# Side-chain replacements in a minibinder against a Corynebacterium photolyase

An arginine sits on a target loop just ahead of a leucine-bearing strand, putting a positive charge beside a hydrophobic patch. The target is deoxyribodipyrimidine photo-lyase from Corynebacterium, possibly just one domain of it, and the binder has 67 residues. All structures and binding effects here are computed, and none has been tested experimentally.

Target: MTTGPATTLVWFRDDLRLADNAALQWAAQRGQVIAVVIDEDAAATGARPRGAAASWWRDRSLSQLSGRLLDHGVRLLHLAGDPVEIMTTLPGILDVDAVVWNRRYEEPLRAVDRRVKDILQGGGNEVHSFPGHLLTEPWQVTTGEGRPYRVFTPYS

Starting binder: MIARISFVFSKSFDSKSFKKIFKNFLKRAKKKGADEEEIEELEKAYEENPDDPEKVLYYMIKIFLKL

Backbone model:
């Protein structure tokens, strides 16, 4: 018998922040939150791999996000691999009610998200995506000081 | 916005809740005929890493994809 609040899987991508995060806010207001971030296999997605500088900056952002989420009692799961395989299996493994994310607009990453959404919805999962940042730059990444900053990778 | 609004977050992977998830998965996988060697690897991963769900999840995902 399921009597507890709903559980929502929040898939973090480039919006590694708590503030101004529509998917996270929706999930938190609804009930329990499981957070996940994936080091996405570029060969599986067709996206270009991150350069060393961008990877270093991302690792720092993930450390900060993980600490901030833990302060709210939320564990950030950090996985690596094919995002389609991971995101289409985790809801069944974790028995979640919904899966949410903030949209990203780069091809082929949009194709990955579309495939995940189609498979999950076909399996009966509740899936919502929310408008992402209007810019393709990481202005949505906030360090907690209220100052926008930009992660720029000249590689790739 | 999260800092201004009181959210009630439930911890998702404390040891107790992950143990329940693991036991239920193990039961389902065995019932569906998962490979016995992979089940043993999963059980060993959990025994060695009861507080590290990421490591255990890789084995669970691998098995789930074959079911």
């Amino acid at each position: 018998m399921t009597t507890g609040p709903a559980t929502t899987l929040v898939w973090f991508r480039d919006d590694l922040r708590l503030a101004d995060n529509a998917a996270l806010q929706w999930a938190a207001q609804r009930g329990q939150v499981i957070a996940v971030v994936i080091d996405e296999d570029a060969a599986a997605t067709g996206a270009r791999p991150r350069g060393a500088a961008a990877s270093w900056w991302r690792d720092r952002s993930l450390s900060q996000l993980s600490g901030r989420l833990l302060d709210h009692g939320v564990r950030l799961l950090h996985l690596a691999g094919d995002p389609v395989e991971i995101m289409t299996t985790l809801p069944g493994i974790l028995d979640v009610d919904a899966v949410v994310w903030n949209r990203r607009y780069e091809e082929p990453l949009r194709a990955v998200d579309r495939r995940v959404k189609d498979i999950l919805q076909g399996g009966g999962n509740e899936v919502h995506s929310f408008p992402g940042h209007l810019l393709t730059e990481p202005w949505q990444v906030t360090t907690g000081e209220g100052r926008p900053y930009r992660v720029f990778t000249p590689y790739s | 916005m999260i800092a201004r609004i009181s959210f009630v977050f439930s911890k998702s992977f404390d040891s107790k809740s992950f143990k329940k998830i693991f036991k239920n998965f193990l039961k389902r996988a065995k019932k569906k005929g998962a490979d016995e060697e992979e089940i043993e690897e999963l059980e060993k991963a959990y025994e060695e890493n009861p507080d590290d769900p990421e490591k255990v999840l890789y084995y669970m995902i691998k098995i789930f994809l074959k079911l």

The starting binder is the first lead. Its third helix lies across the target's Arg75, Leu77, Leu79, Ile86 and Leu90, its first helix meets Ile93 and Leu94, and its N-terminal loop reaches Ala28 and His72.

## Ile5→Leu/Leu57→Phe

As a result of Ile5→Leu/Leu57→Phe, much of the predicted affinity is lost. In the current lead, loop residue Ile5 grazes the target's Gln25, while Leu57 in helix 3 rests against its Leu77 and Leu90. A ring might crowd that spot, but the variant has no reliable pose to inspect.

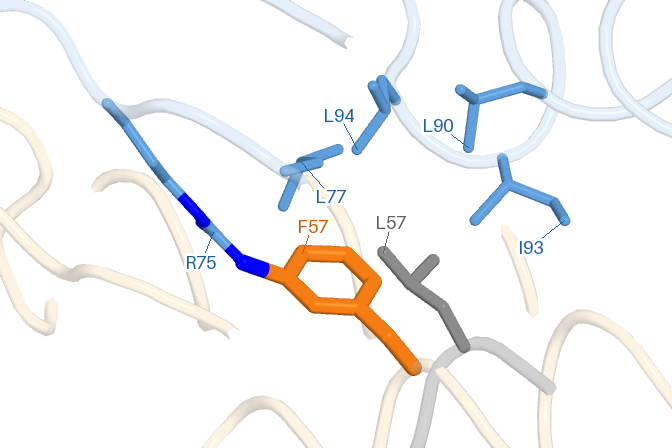
Leu57→Phe near target Leu77 and Leu90, with the old side chain gray, the new one orange and target residues blue. Here and below, any dashes link polar atoms that lie close in one sampled model; the text follows the consensus of the predictions, so the two can differ.

## Phe25→Tyr/Ile61→Leu

Compared with the current lead, the binder carrying Phe25→Tyr/Ile61→Leu shows a large predicted loss of affinity. Phe25 in helix 1 covers the target's Ile93, and Ile61 in helix 3 meets its Ile86. The added hydroxyl or the shifted branch could spoil these nonpolar fits, though no dependable placement emerges.

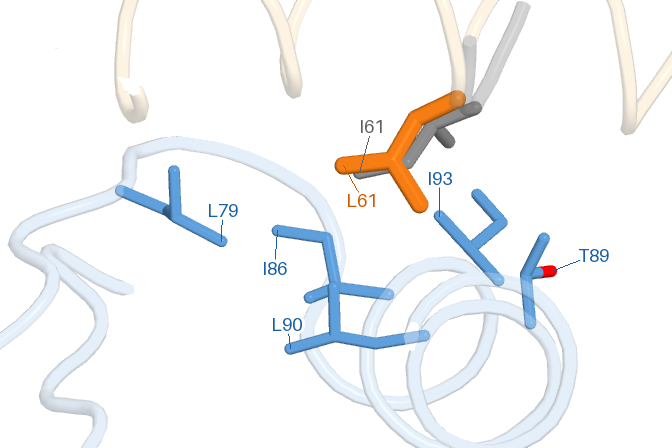
Ile61→Leu with target Ile86, Thr89 and Leu90.

## Ser10→Glu/Phe25→Glu

Modeling suggests that with Ser10→Glu/Phe25→Glu the binder loses much of its affinity. Loop residue Ser10 only brushes the target's Gln32. The variant's pose is uncertain, but a carboxylate is a poor substitute for Phe25 against the target's hydrophobic Ile93.

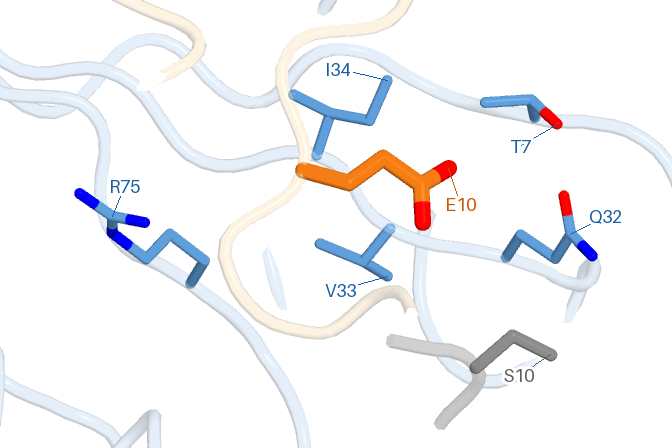
Ser10→Glu near target Gln32, with the variant overlaid on the earlier pose.

## Val8→Ile/Glu54→Lys

Predicted binding places Val8→Ile/Glu54→Lys below the current lead. Glu54 in helix 3 forms a salt bridge with the target's Arg75, lies along Leu77, His78 and Leu79, and hydrogen-bonds to the His78 backbone. The variant docks differently, with Lys54 pairing with the target's Glu85, plausibly because Arg75 repels it. Binder position 8 trades a glancing contact with Ala28 for one with Ala80.

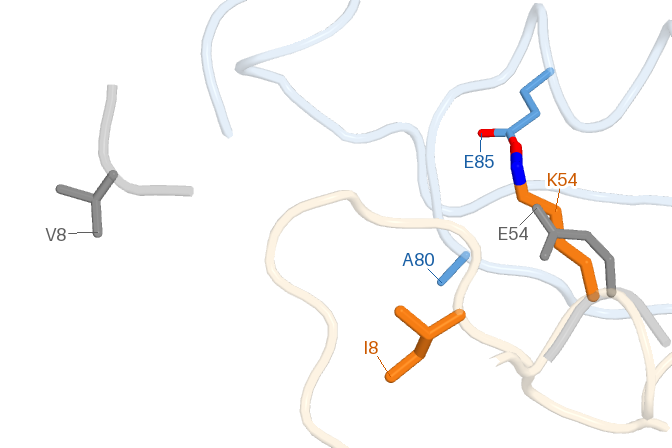
Glu54→Lys and Val8→Ile with target Ala80 and Glu85, the old binder overlaid on the new pose.

## Ile2→Phe/Glu37→Arg

With Ile2→Phe/Glu37→Arg, predicted affinity increases, and this variant becomes the current lead. Ile2 leans on the target's Leu18 and His72, whereas Phe2 has no persistent partner, and the binder's Ile5 now meets Leu18. Position 37 in helix 2 makes no lasting contact either way. These contacts do not explain the gain.

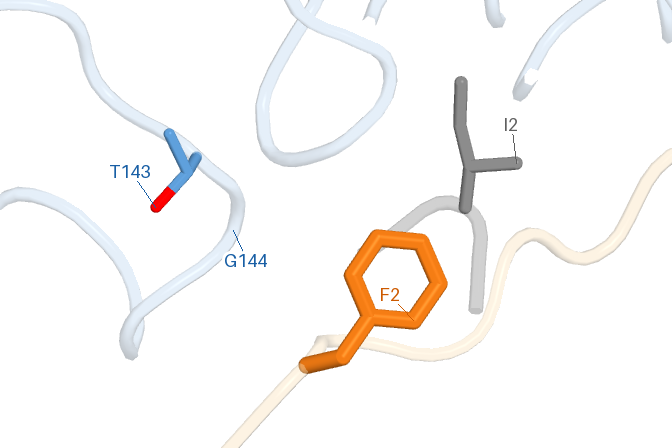
Ile2→Phe with target Thr143 and Gly144, the old binder overlaid on the new pose.

## Asp52→Met/Leu57→Phe

As a result of Asp52→Met/Leu57→Phe, predicted affinity drops. Loop position 52 skims the target's Arg75 before and after. Phe57 keeps the target's Leu77 and Leu90 and adds Ile93 and Leu94, but the binder's Pro53 leaves Leu77 and its Glu54 loses the hydrogen bond to His78. The ring may pry the start of helix 3 off the strand.

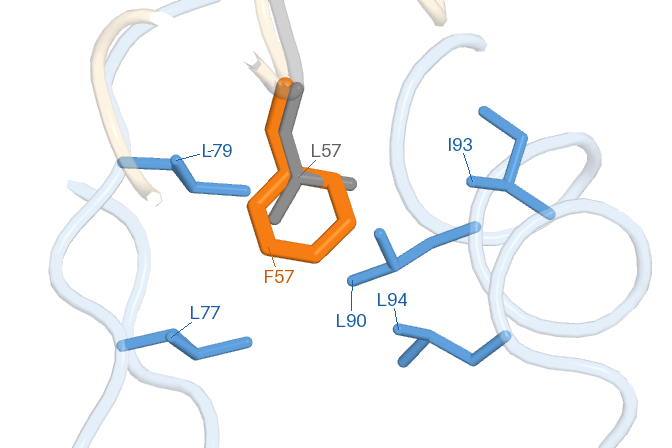
Leu57→Phe among target Leu77, Leu90, Ile93 and Leu94.

## Phe7→Trp/Pro53→Asp

Relative to the current lead, Phe7→Trp/Pro53→Asp shows a steep fall in predicted affinity. Loop residue Phe7 sits against the target's Leu24 and Ala28, and Pro53 in helix 3 against Arg75 and Leu77. With no credible pose, an oversized indole and a charge beside Leu77 both remain suspects.

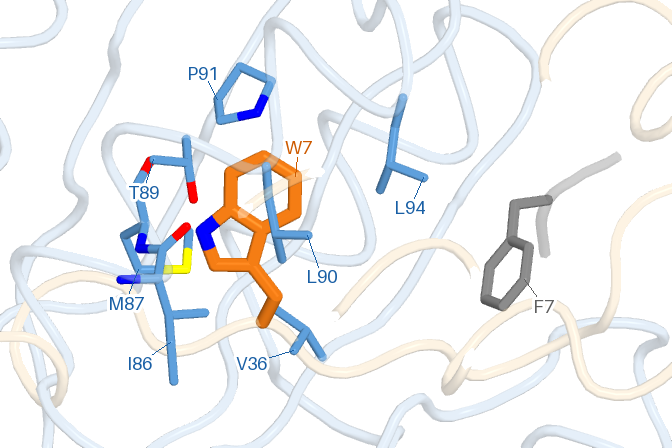
Phe7→Trp with target Val36, Ile86 and Leu90, the variant overlaid on the earlier pose.

## Asp51→Asn/Pro53→Met

Modeling suggests that the binder gains affinity with Asp51→Asn/Pro53→Met, making this the current lead. Loop position 51 still just grazes the target's Arg75. Met53 keeps proline's partners, Arg75 and Leu77, and its flexible nonpolar chain may fit them better. The binder's Ile21 also gains the target's Ile93, while its Tyr58 lets go of Leu79 and the Ala80 backbone.

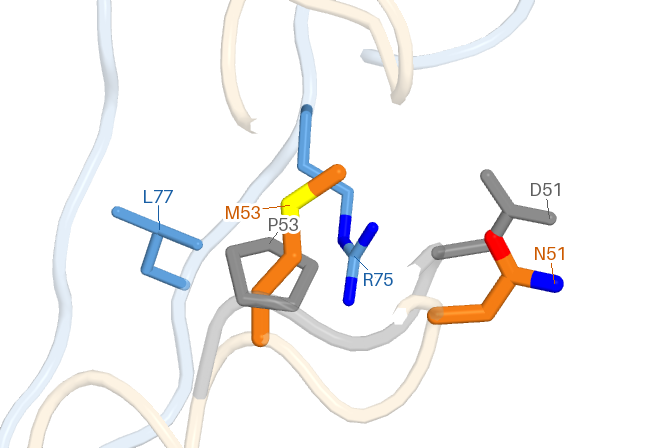
Pro53→Met and Asp51→Asn beside target Arg75 and Leu77.

## Phe13→Leu/Ser17→Arg

Predicted binding puts Phe13→Leu/Ser17→Arg above the current lead, which it replaces. Leu13 in the loop preserves phenylalanine's contacts with the target's Ile34 and Leu77. Ser17 in helix 1 has no regular partner, but the longer Arg17 hydrogen-bonds to the target's Thr7 and Gln32. That reach probably helps, although neither replacement is tested alone.

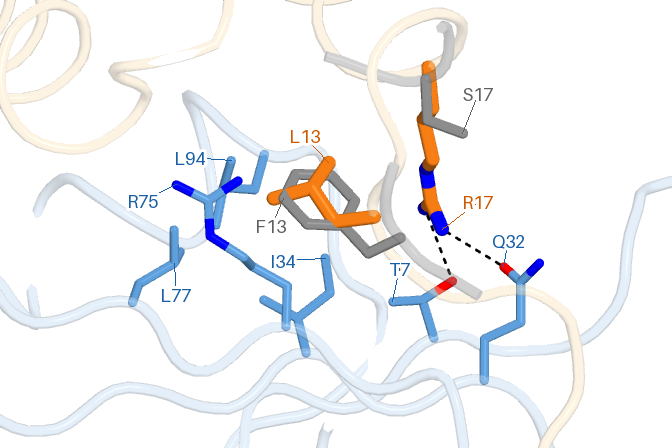
Phe13→Leu and Ser17→Arg with target Thr7, Gln32, Ile34 and Leu77.

## Glu54→Ser/Phe64→Ala

With Glu54→Ser/Phe64→Ala, predicted affinity roughly matches the current lead, which stays. Ser54 retains only the hydrogen bond to the target's His78 backbone, and Ala64 in helix 3 keeps Thr89 but gives up Ile93. Hydrogen bonds from the binder's Arg28 to Gly92 and Asn51 to Arg75 also disappear. Position 54's salt bridge seems dispensable here, unless Ala64 offsets its loss.

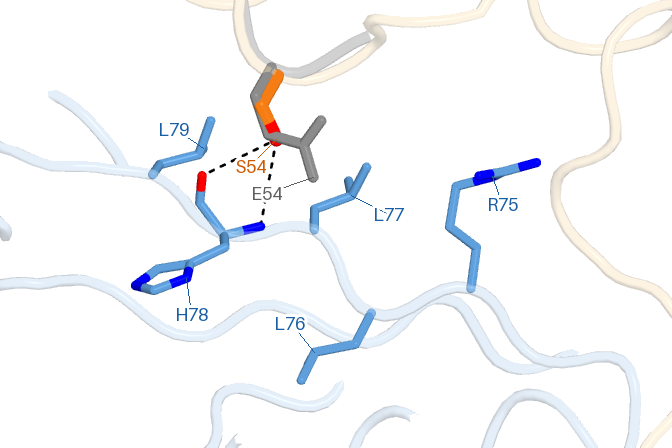
Glu54→Ser alongside target Arg75, Leu77 and His78.

## Lys11→Thr/Asn24→Arg

As a result of Lys11→Thr/Asn24→Arg, predicted affinity is neither gained nor lost, and the current lead stands. Loop residue Lys11 makes a backbone hydrogen bond to the target's Gln32, whereas Thr11 only brushes Gln32 and Gly73. In helix 1, Arg24 forms a salt bridge with the target's Asp95, where Asn24 has no stable contact. The changes may cancel, or both may matter little.

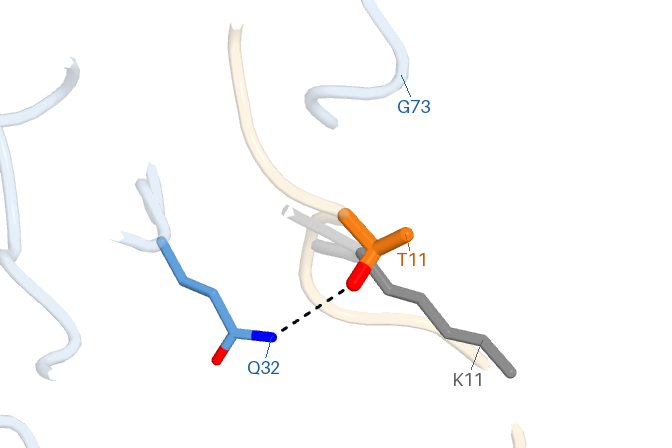
Lys11→Thr near target Gln32 and Gly73.

## Ser10→Gly/Glu54→Asp

Compared with the current lead, the binder carrying Ser10→Gly/Glu54→Asp shows a predicted loss of affinity. The shorter Asp54 keeps the target's Leu77 and His78, hydrogen bond included, but loses Arg75 and Leu79. Since serine is tolerated here, the cost may come from an unpaired charge, or from Gly10 loosening the loop while still grazing the target's Gln32.

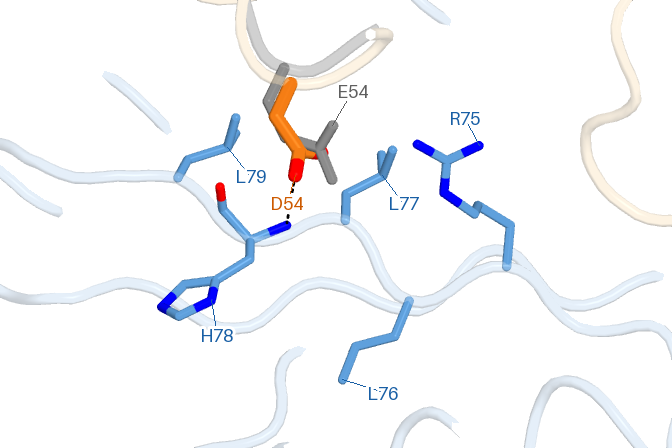
Glu54→Asp with target Arg75, His78 and Leu79.

## Phe7→Leu/Leu57→Phe

Modeling suggests that the binder loses a great deal of affinity with Phe7→Leu/Leu57→Phe, and it has no trustworthy pose. In the current lead, Phe7 touches the target's Leu24 and His72, while Leu57 nestles among Leu77, Leu79 and Leu90. Shrinking the first could leave a gap, and enlarging the second could cause crowding.

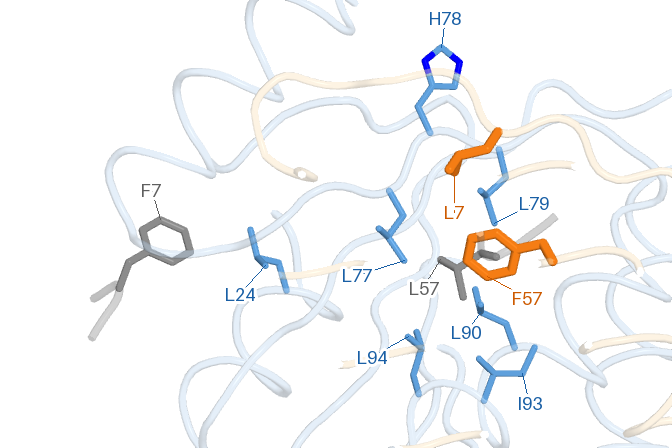
Leu57→Phe and Phe7→Leu with target Leu24, Leu77 and Leu90.

## Lys11→Thr/Phe64→Ala

Predicted binding places Lys11→Thr/Phe64→Ala above the current lead, so both replacements carry forward. Thr11 again gives up the backbone hydrogen bond to the target's Gln32, and Ala64 keeps Thr89 without reaching Ile93. Each appeared earlier in a neutral pair, and the reduced contacts offer no explanation for the gain.

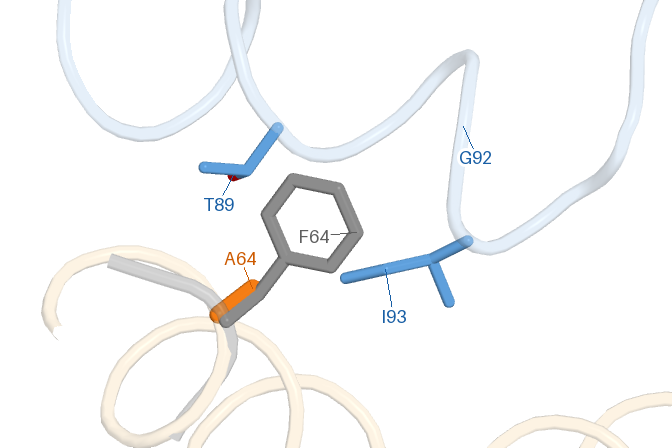
Phe64→Ala beside target Thr89, Gly92 and Ile93.

## Met53→Glu/Leu57→Trp

With Met53→Glu/Leu57→Trp, predicted affinity falls far below the current lead, and no convincing pose remains. Met53 covers the target's Arg75 and Leu77, and Leu57 fits among Leu77, Leu79 and Leu90. Glutamate might attract the arginine but brings charge against leucine, and tryptophan probably overfills its space.

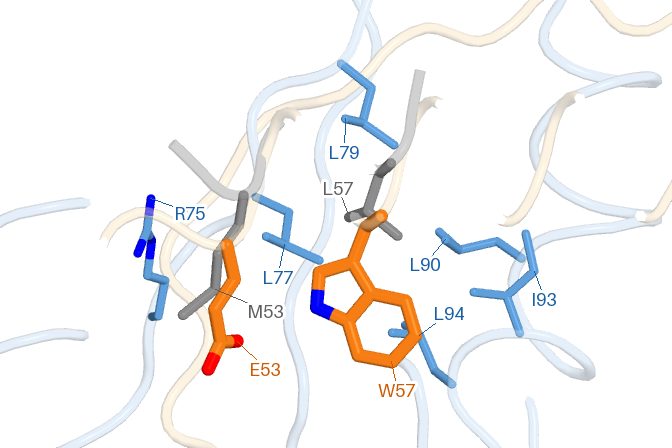
Leu57→Trp and Met53→Glu near target Arg75, Leu77 and Leu90, overlaid on the earlier pose.

## Ser12→Ala/Leu26→Ile

As a result of Ser12→Ala/Leu26→Ile, predicted affinity is essentially unchanged, and neither replacement is kept. Loop residue 12 swaps a hydrogen bond to the target's Gly73 backbone for packing against Gln32, Val33 and Ile34, while the binder's Phe9 gains Ala28, Val33 and Val74. This looks like an even trade. Position 26 in helix 1 has no consistent target contact either way.

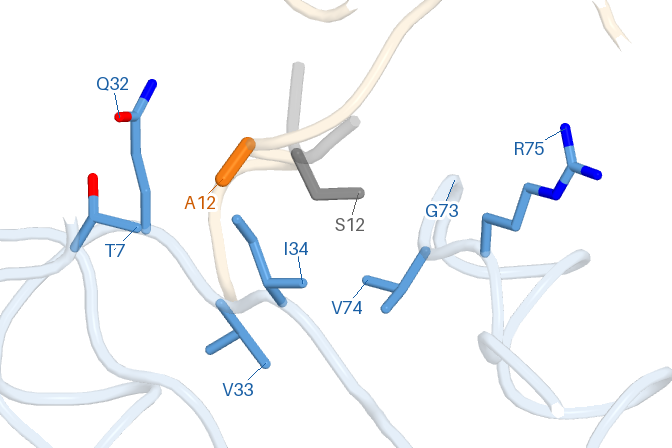
Ser12→Ala with target Gln32, Val33, Ile34 and Gly73.

## What the predictions favor

The best design is the Lys11→Thr/Phe64→Ala variant, which also inherits Ile2→Phe/Glu37→Arg, Asp51→Asn/Pro53→Met and Phe13→Leu/Ser17→Arg. Its interface is modeled with confidence, and its predicted binding is far better than the starting binder's.

Final binder: MFARISFVFSTSLDSKRFKKIFKNFLKRAKKKGADEREIEELEKAYEENPNDMEKVLYYMIKIALKL

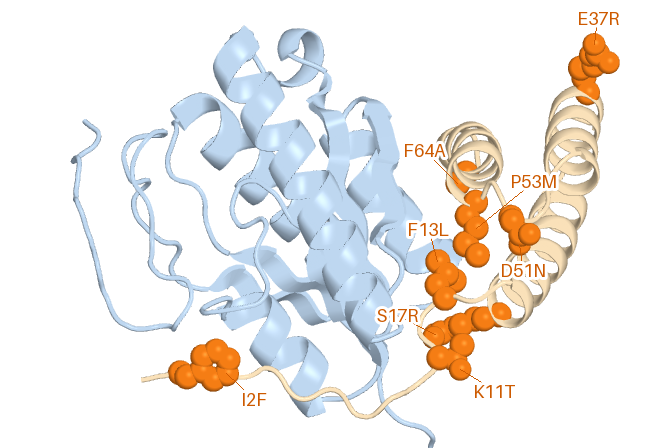
The final complex, with the target pale blue, the binder pale orange and the changed side chains as orange spheres.

Every variant pairs two replacements, so individual preferences are inferences. The predictions favor moderately sized nonpolar side chains on helix 3: Met53 over the target's Arg75 and Leu77, Leu57 among Leu77, Leu79 and Leu90, and Ile61 against Ile86. Alanine suffices at binder position 64. Glu54 suits the target's Arg75 and His78 backbone, although serine appears tolerable.

Around that center, the models favor binder Phe7 against the target's Leu24, Ala28 and His72, Leu13 against Ile34 and Leu77, and Ile21 and Phe25 over Ile93. A long hydrogen-bond donor, Arg17, reaches the target's Thr7 and Gln32.

On the binder, the predictions argue against aromatic rings at 57, acids at 53, lysine or aspartate at 54, tyrosine or glutamate at 25, and tryptophan or leucine at 7.